# Mutating a minibinder against a Streptomyces toxin-2 domain protein

The target is a restriction endonuclease fold toxin-2 domain-containing protein from Streptomyces, possibly a single domain of it. Its binding site combines a helical surface with neighbouring loops.

Target sequence: MSDLLDAKFIGNPDRSPFISGSKIPDFIRSKITAKLDDEFGRYAAVINDPSNPLTGLRVITNHSGAVPYFQGLMQQHGIPGSVVVR

Starting sequence of the 93-residue minibinder: MKKRKKVSEELRKEVKDKFEEYLSKLDGVDKKLILEKVDELLENRSDEDAKLFADWFGILVKEAGPWSTNEIIDFIEEADEYFDKEWEKEQNQ

The two are predicted to dock like this:
Amino acid sequence: MSDLLDAKFIGNPDRSPFISGSKIPDFIRSKITAKLDDEFGRYAAVINDPSNPLTGLRVITNHSGAVPYFQGLMQQHGIPGSVVVR
Amino acid sequence: MKKRKKVSEELRKEVKDKFEEYLSKLDGVDKKLILEKVDELLENRSDEDAKLFADWFGILVKEAGPWSTNEIIDFIEEADEYFDKEWEKEQNQ
Repeated sequence: MSDLLDAKFIGNPDRSPFISGSKIPDFIRSKITAKLDDEFGRYAAVINDPSNPLTGLRVITNHSGAVPYFQGLMQQHGIPGSVVVR
Repeated sequence: MKKRKKVSEELRKEVKDKFEEYLSKLDGVDKKLILEKVDELLENRSDEDAKLFADWFGILVKEAGPWSTNEIIDFIEEADEYFDKEWEKEQNQ
């Protein structure tokens, strides 16, 4: 039994779509967050499949400012697991 | 007063090289069409706009992916629209 791992490293926090108040146009943020929403929906499907020996998702980021975004996304999709800052 | 300094050829090449680098890693994308759309966007943009555009593309591919031909074209077209709206605001001030 193991966690599914996903590394989400922030290159520039000032312009990151995953950080509240960052300087990025709405259309860029929306495109990226829609992509992530689809990705996390797929994580939920894989983890919920009882044939997979997975306990949850562990999201690894290098920036604490992104934690609320990824936690919210996991909660929205009903994904067990955690967000870990490097 | 409609005056806009054209993007330098050096910066144009830099932007296209950035797109080419990412596109070379993908299967099934229409690289020719995407690069044509990049050229079209850059035709009427300043160095400042071109730098922002390249920066946004960098964020797009670093923070998410993979992106399809249509999704990349949508990004280019939306960026083009964003620059047009920002220019209109400057003209109305």

The target's helical surface presents Phe27, Ile28, Lys31, Ile32, Lys35 and Leu36, and its loops add Arg15, Pro17, Phe18, Ile24 and Pro25. The binder meets this site with helices 3 and 4 and the loop between them. Below, target residues are marked as such, and all others are the binder's.

Each trial mutates the running best, initially the starting design. All structures and outcomes are computed, and none is measured in an assay.

## Trial 1: Arg4Lys/Trp56Tyr/Ile59Val/Glu63Ser

The predicted interaction between the target and this variant benefits. In helix 3, Tyr56 keeps target Pro25 and Ile28 while trading target Phe27 for Ile24, and Val59 keeps target Ile24 while trading target Arg15 for Pro17. Ser63 gives up target Pro17 and a hydrogen bond to the target's Gly11 backbone, but stays against target Phe18 and Ile32. Position 4 makes no steady contact.

Smaller side chains, with no charge at 63, may suit this hydrophobic patch, although no mutation is isolated. All four are carried forward.

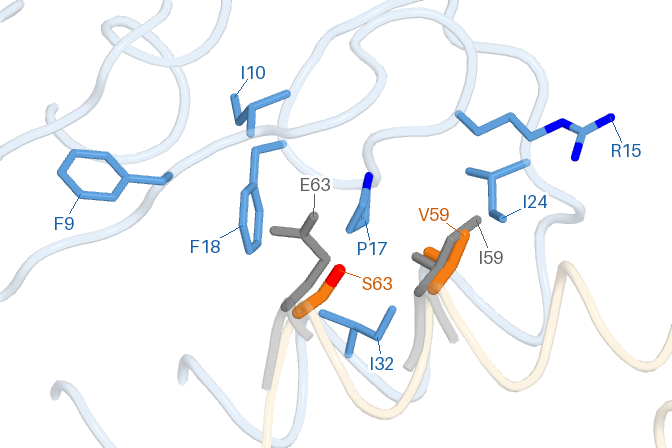
Glu63Ser and Ile59Val, with old side chains in gray, new ones in orange, and target residues including Pro17, Phe18, Ile24 and Ile32 in blue. Each close-up shows one of several predicted models, with close polar atoms joined by dashes; some don't hold up in repeat predictions, and the text doesn't count them.

## Trial 2: Tyr56Pro/Glu78Tyr

This variant is predicted to bind far less tightly than the running best. It cannot be placed reliably, so its contacts are unknown. Tyr56 had covered target Ile24, Pro25 and Ile28, and Glu78 in helix 4 had formed a salt bridge with target Lys31. Proline lacks a backbone amide hydrogen and may distort helix 3, while tyrosine cannot supply the charge pair.

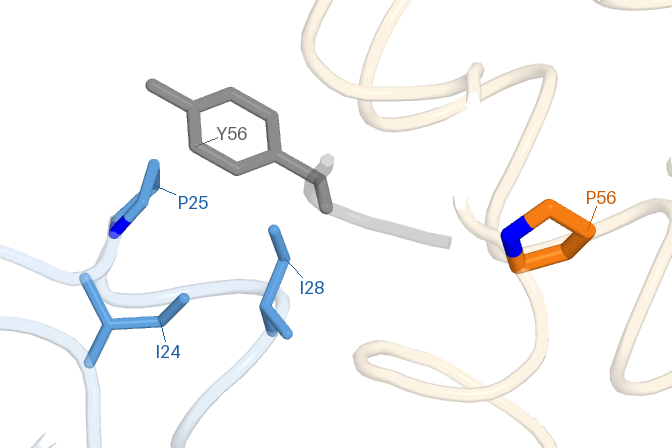
Tyr56Pro, laid onto the earlier design's pose, beside target Ile24, Pro25 and Ile28.

## Trial 3: Val59Ile/Phe75Glu

Under Val59Ile/Phe75Glu, modelled binding is far worse, and no dependable complex emerges. Ile59 merely restores the starting residue, so suspicion falls on position 75 in helix 4. There, phenylalanine had rested against target Phe27, Ile28 and Lys31, a largely nonpolar setting in which a carboxylate is probably costly to bury.

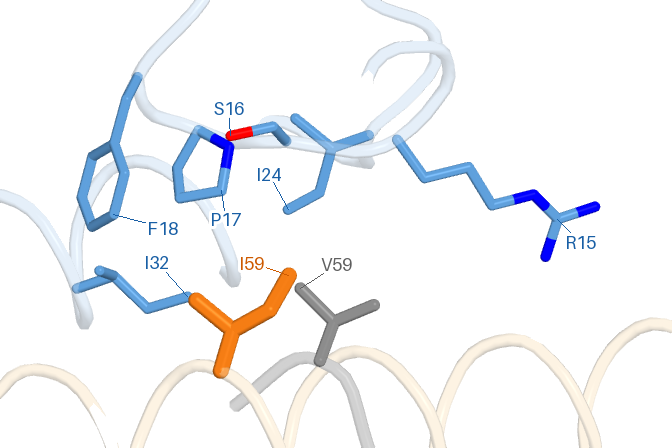
Val59Ile near target Arg15, Pro17, Phe18 and Ile24.

## Trial 4: Asp17Glu/Ala64Gly/Glu78Gln/Ala79Ser

Predicted affinity for this variant is essentially unaltered, and the running best stands. Gly64 in the loop loses target Lys35 and only grazes target Ile32, while Ser79 retains little of alanine's contact with target Phe27. Position 17 is outside the interface. Gln78 replaces the salt bridge to target Lys31 with a hydrogen bond, and Asp74 now pairs with that lysine, which may compensate.

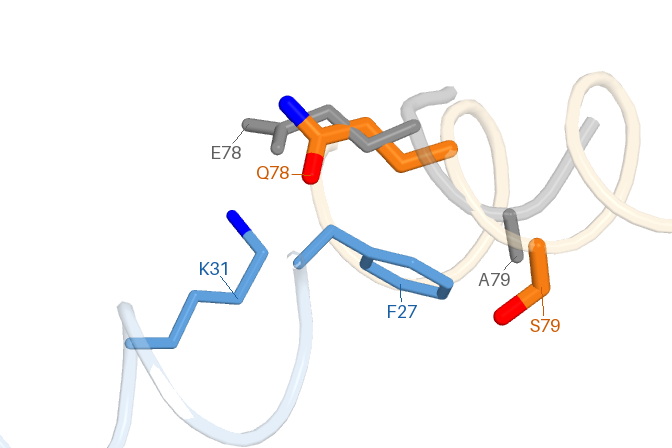
Glu78Gln and Ala79Ser beside target Phe27 and Lys31.

## Trial 5: Asp55Tyr/Trp67Gln

The computed interaction with the target suffers greatly under Asp55Tyr/Trp67Gln. Tyr55 in helix 3 lies against target Arg15 but cannot keep aspartate's salt bridge. In the loop, Trp67 had spanned target Lys31, Ile32 and Lys35, whereas glutamine only brushes the last of these.

Although Tyr56 gains a hydrogen bond to target Arg15, Val59 leaves target Ile24, Leu60 leaves target Ile32, and Pro66 loses its backbone hydrogen bond to target Lys35. Together, the mutations appear to loosen the interface well beyond their own positions.

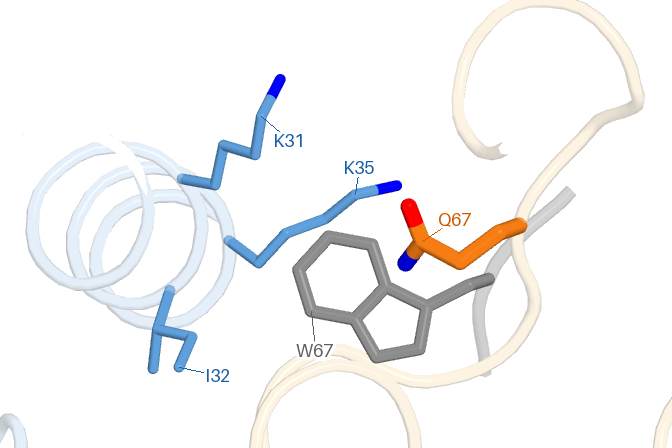
Trp67Gln beside target Lys31, Ile32 and Lys35.

## Trial 6: Val59Phe/Ala79Pro

This variant is expected to bind much less tightly than the running best, and its placement is uncertain. Val59 had fitted against target Pro17 and Ile24, and Ala79 against target Phe27. Phenylalanine may crowd the first site, proline may bend helix 4 at the second, or both may happen.

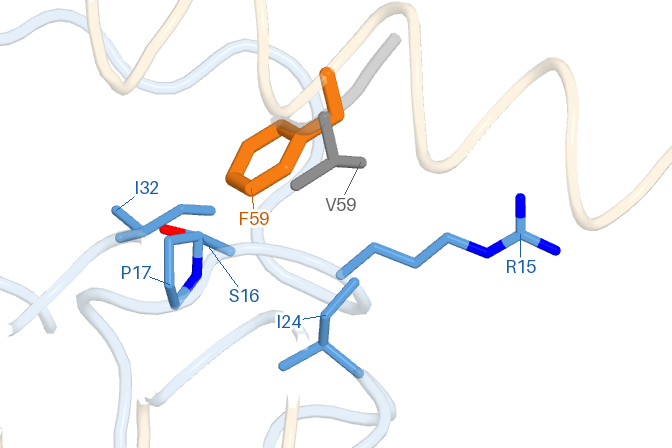
Val59Phe, laid onto the earlier design's pose, near target Arg15, Pro17 and Ile24.

## Trial 7: Trp67Asp/Glu78Asp

Under Trp67Asp/Glu78Asp, predicted binding is worse. Asp78 preserves glutamate's contacts, including the salt bridge to target Lys31. Asp67, however, keeps none of tryptophan's packing against target Lys31, Ile32 and Lys35, and the Pro66 hydrogen bond disappears again. The contacts thus suggest that losing the broad indole ring is the main cost.

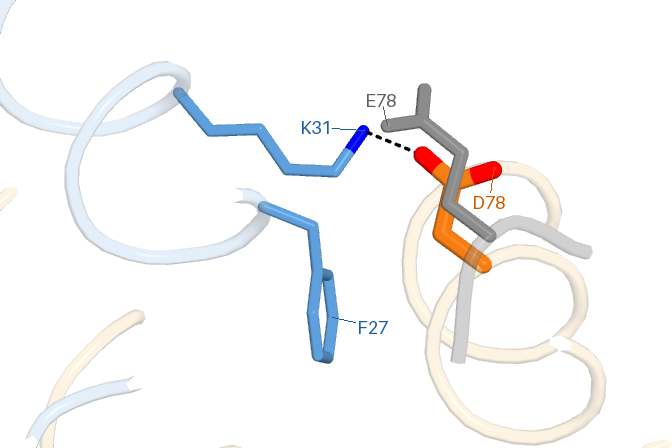
Glu78Asp beside target Phe27 and Lys31.

## Trial 8: Ser63Met/Asp74Trp/Glu78Asp/Ala79Trp

Computed affinity for this variant is severely compromised, with no trustworthy bound arrangement. Besides shortening Glu78, it enlarges Ser63 beside target Phe18 and Ile32, Asp74 near target Lys31, and Ala79 against target Phe27. Crowding is plausible, but cannot be assigned to one position.

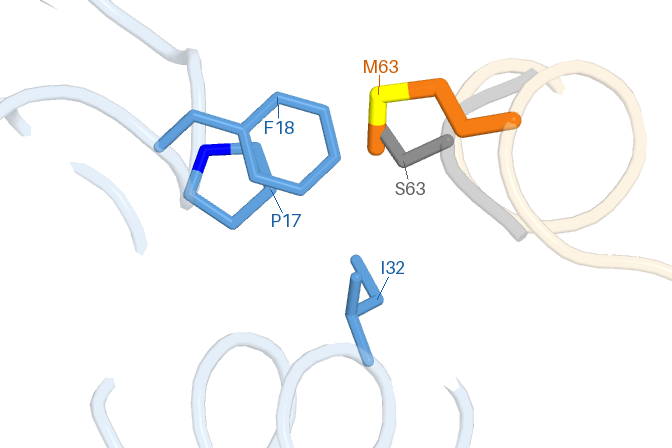
Ser63Met, laid onto the earlier design's pose, beside target Pro17, Phe18 and Ile32.

## Trial 9: Lys16Arg/Val59Glu/Ser63Glu/Trp67Asp

The modelled interaction between the target and this variant suffers badly, and the binder has no well-defined position. Lys16 had made no steady contact, but Val59, Ser63 and Trp67 had all touched hydrophobic target residues. The starting design accommodates Glu63, so the likelier problem is the combined burden of several carboxylates and lost nonpolar packing.

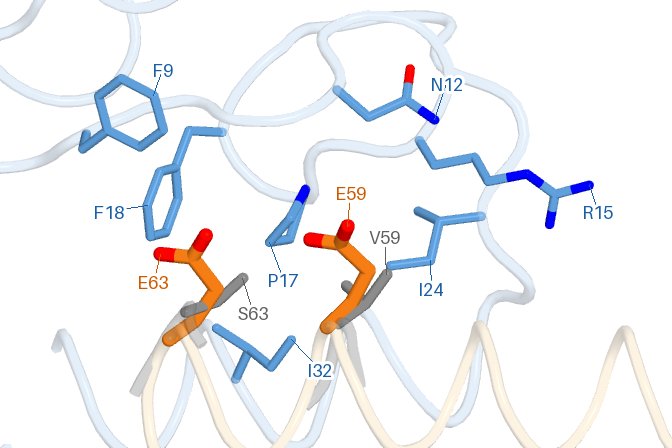
Ser63Glu and Val59Glu near target Arg15, Pro17, Phe18, Ile24 and Ile32.

## Trial 10: Tyr56Val/Glu78His/Ala79Gly/Tyr82Ile

This variant is predicted to bind less tightly than the running best. Val56 reaches only target Ile28, Gly79 leaves target Phe27, and Ile82 in helix 4 keeps target Phe27 but loses target Pro25. Salt bridges from position 78 to target Lys31 and from Asp55 to target Arg15 also vanish.

Asp74 picks up target Lys31, Glu81 meets target Phe27 and Trp87 meets target Arg15, but these gains apparently do not offset the losses.

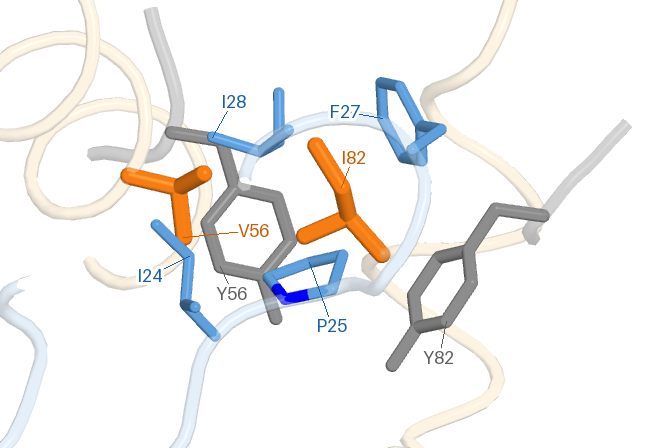
Tyr56Val and Tyr82Ile beside target Ile24, Pro25, Phe27 and Ile28.

## Trial 11: Ser63His/Ala79Glu

Under Ser63His/Ala79Glu, computed binding is far worse, and the complex is too uncertain to inspect. Histidine may fit poorly where serine met target Phe18 and Ile32, while glutamate brings bulk and charge to the place where alanine touched target Phe27.

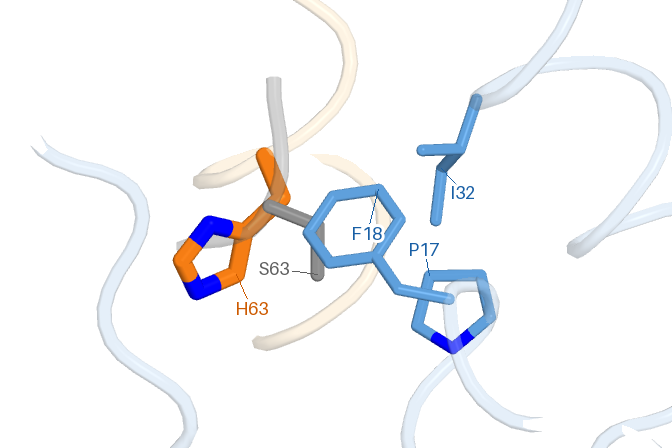
Ser63His, laid onto the earlier design's pose, beside target Pro17, Phe18 and Ile32.

## Trial 12: Leu52Tyr/Leu60Phe

Expected affinity for Leu52Tyr/Leu60Phe is about the same, and neither helix 3 mutation is kept. Position 52 only skims target Arg15 with either side chain. Phe60 keeps leucine's contact with target Lys31 but loses target Ile32, suggesting some latitude in hydrophobic shape here.

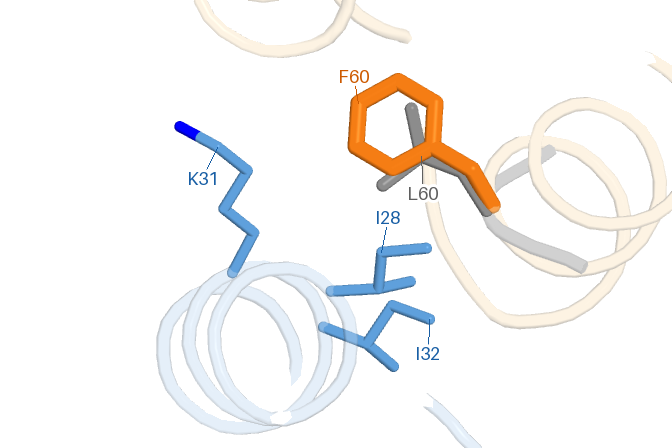
Leu60Phe beside target Ile28, Lys31 and Ile32.

## Trial 13: Ser63Tyr/Glu78Leu

The predicted interaction with the target suffers under Ser63Tyr/Glu78Leu. Tyr63 keeps serine's partners, adds target Ile10, Ser16 and Pro17, and hydrogen-bonds to the target's Gly11 backbone. Meanwhile Leu60 loses target Ile32, and Leu78 keeps only target Phe27 as Asp74 takes over the bridge to target Lys31. The contacts do not clearly explain the decline: touching more of the target need not make a better design.

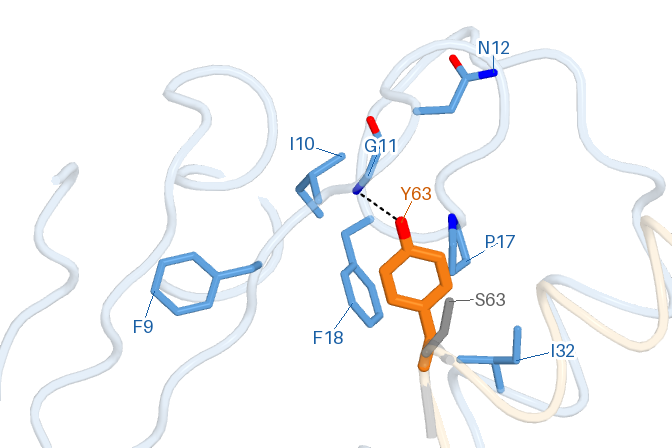
Ser63Tyr near target Ile10, Gly11, Pro17, Phe18 and Ile32.

## Trial 14: Val7Ile/Leu11Ile/Val59Thr/Glu78Gln

This variant is expected to bind about as tightly as the running best and is not adopted. Positions 7 and 11 lie outside the interface. Thr59, shaped much like valine, keeps target Ile24 but loses target Pro17. Gln78 retains only target Phe27, and Asp74 again pairs with target Lys31.

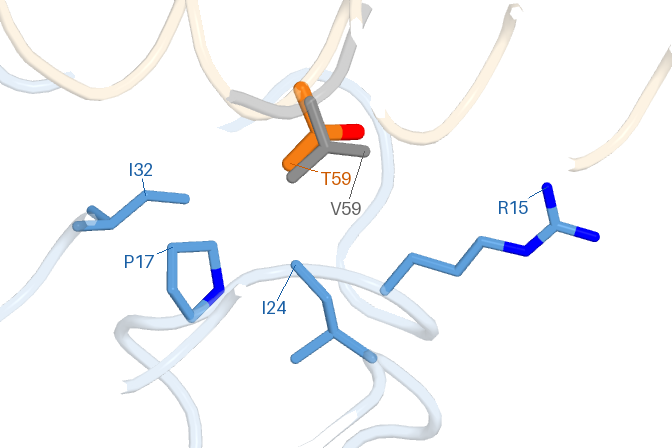
Val59Thr near target Arg15, Pro17, Ile24 and Ile32.

## Trial 15: Leu41Val/Glu48Lys

Under Leu41Val/Glu48Lys, predicted binding is better, and both mutations join the running best. Neither position 41 in helix 2 nor position 48 in helix 3 steadily touches the target, before or after, so contacts do not explain the gain. An indirect effect on the binder's packing or charge distribution is possible.

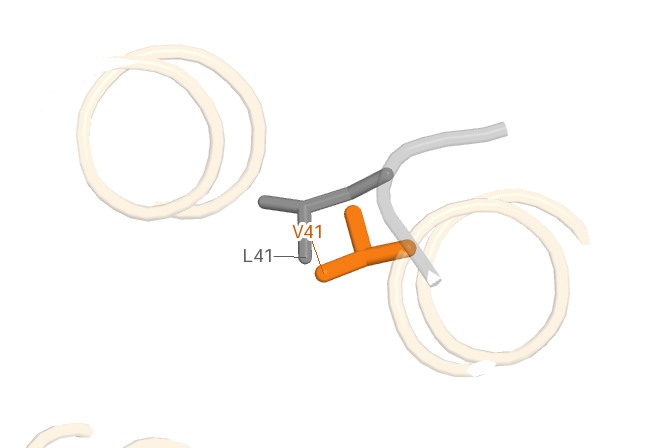
Leu41Val, with no target residue close enough to be drawn.

## Trial 16: Pro66Gln/Glu78Arg/Ala79Val/Tyr82Glu

Modelled affinity for this variant is heavily compromised. Gln66 preserves the backbone hydrogen bond to target Lys35, and positions 78, 79 and 82 still touch target Phe27. However, Arg78 loses the bridge to target Lys31, and Glu82 loses target Pro25. The unchanged Phe75 also parts from target Phe27 and Lys31, and Ala64 from target Ile32, suggesting that the mutations together unseat helix 4 and the loop.

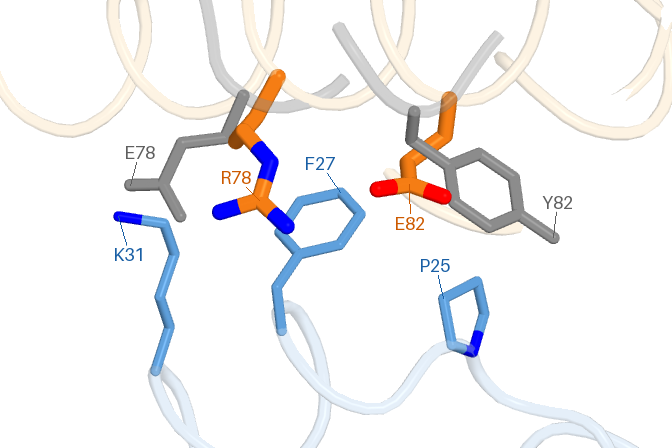
Glu78Arg and Tyr82Glu beside target Pro25, Phe27 and Lys31.

## Trial 17: Lys5Glu/Ala79Ser

The computed interaction with the target is largely unaffected by Lys5Glu/Ala79Ser, and the running best stays. Position 5 makes no steady contact either way. Ser79 touches target Phe27 more lightly than alanine does, so smallness may matter more here than close packing.

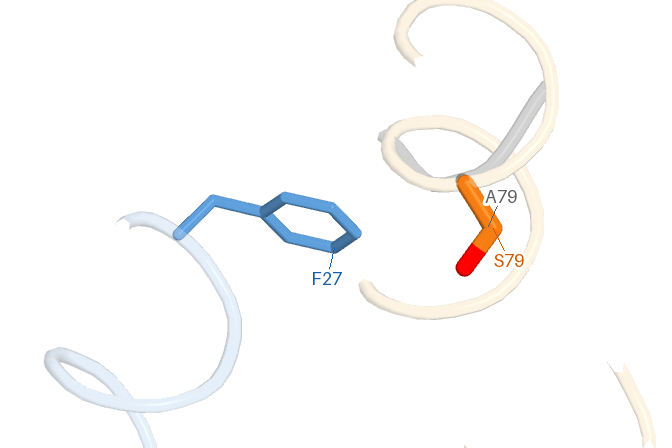
Ala79Ser beside target Phe27.

## Trial 18: Glu78Arg/Lys85Arg

This variant is predicted to bind roughly as tightly as the running best and is not kept. Position 85 remains off the interface. Arg78 stays against target Phe27, while Asp74 replaces its salt bridge to target Lys31. Glu78Arg alone is therefore unlikely to explain the large loss in trial 16.

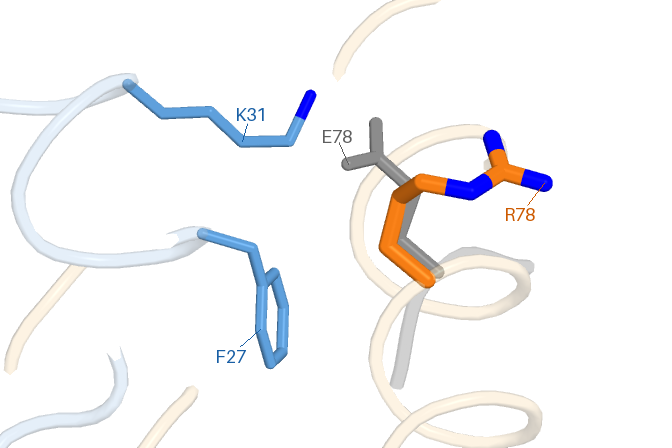
Glu78Arg beside target Phe27 and Lys31.

## The final design: Arg4Lys/Leu41Val/Glu48Lys/Trp56Tyr/Ile59Val/Glu63Ser

The overall best comes from trial 15 and includes the mutations of trial 1. Its interface is confidently modelled, and it is predicted to bind better than the starting design.

Final sequence: MKKKKKVSEELRKEVKDKFEEYLSKLDGVDKKLILEKVDEVLENRSDKDAKLFADYFGVLVKSAGPWSTNEIIDFIEEADEYFDKEWEKEQNQ

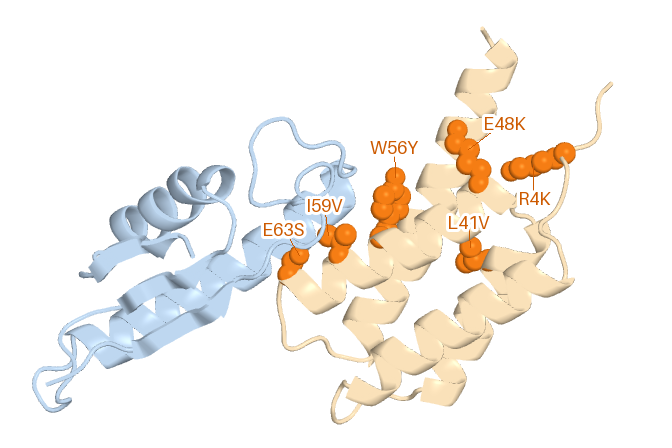
The final complex, with the target in pale blue, the binder in pale orange and side chains that differ from the start as orange spheres.

## What this target wants from a binder

The predictions favor an aromatic binding face: Tyr56 over target Ile24, Pro25 and Ile28, Trp67 across target Lys31, Ile32 and Lys35, and Phe75 and Tyr82 around target Phe27. Between these, they favor compact residues, namely valine or threonine at 59, serine at 63, and alanine or serine at 79. Position 60 accepts leucine or phenylalanine.

Polar contacts complete the interface. Asp55 pairs with target Arg15, Glu71 and the Pro66 backbone engage target Lys35, and Glu78 pairs with target Lys31, a role that Asp74 can often assume. Val41 and Lys48 are favored together, for reasons the contacts leave open.

Because every trial combines mutations, these preferences remain inferences. The predictions favor avoiding proline within the binding helices, bulky replacements at 59, 63 and 79, new carboxylates against the hydrophobic patch, and the loss of the aromatic rings that cover it.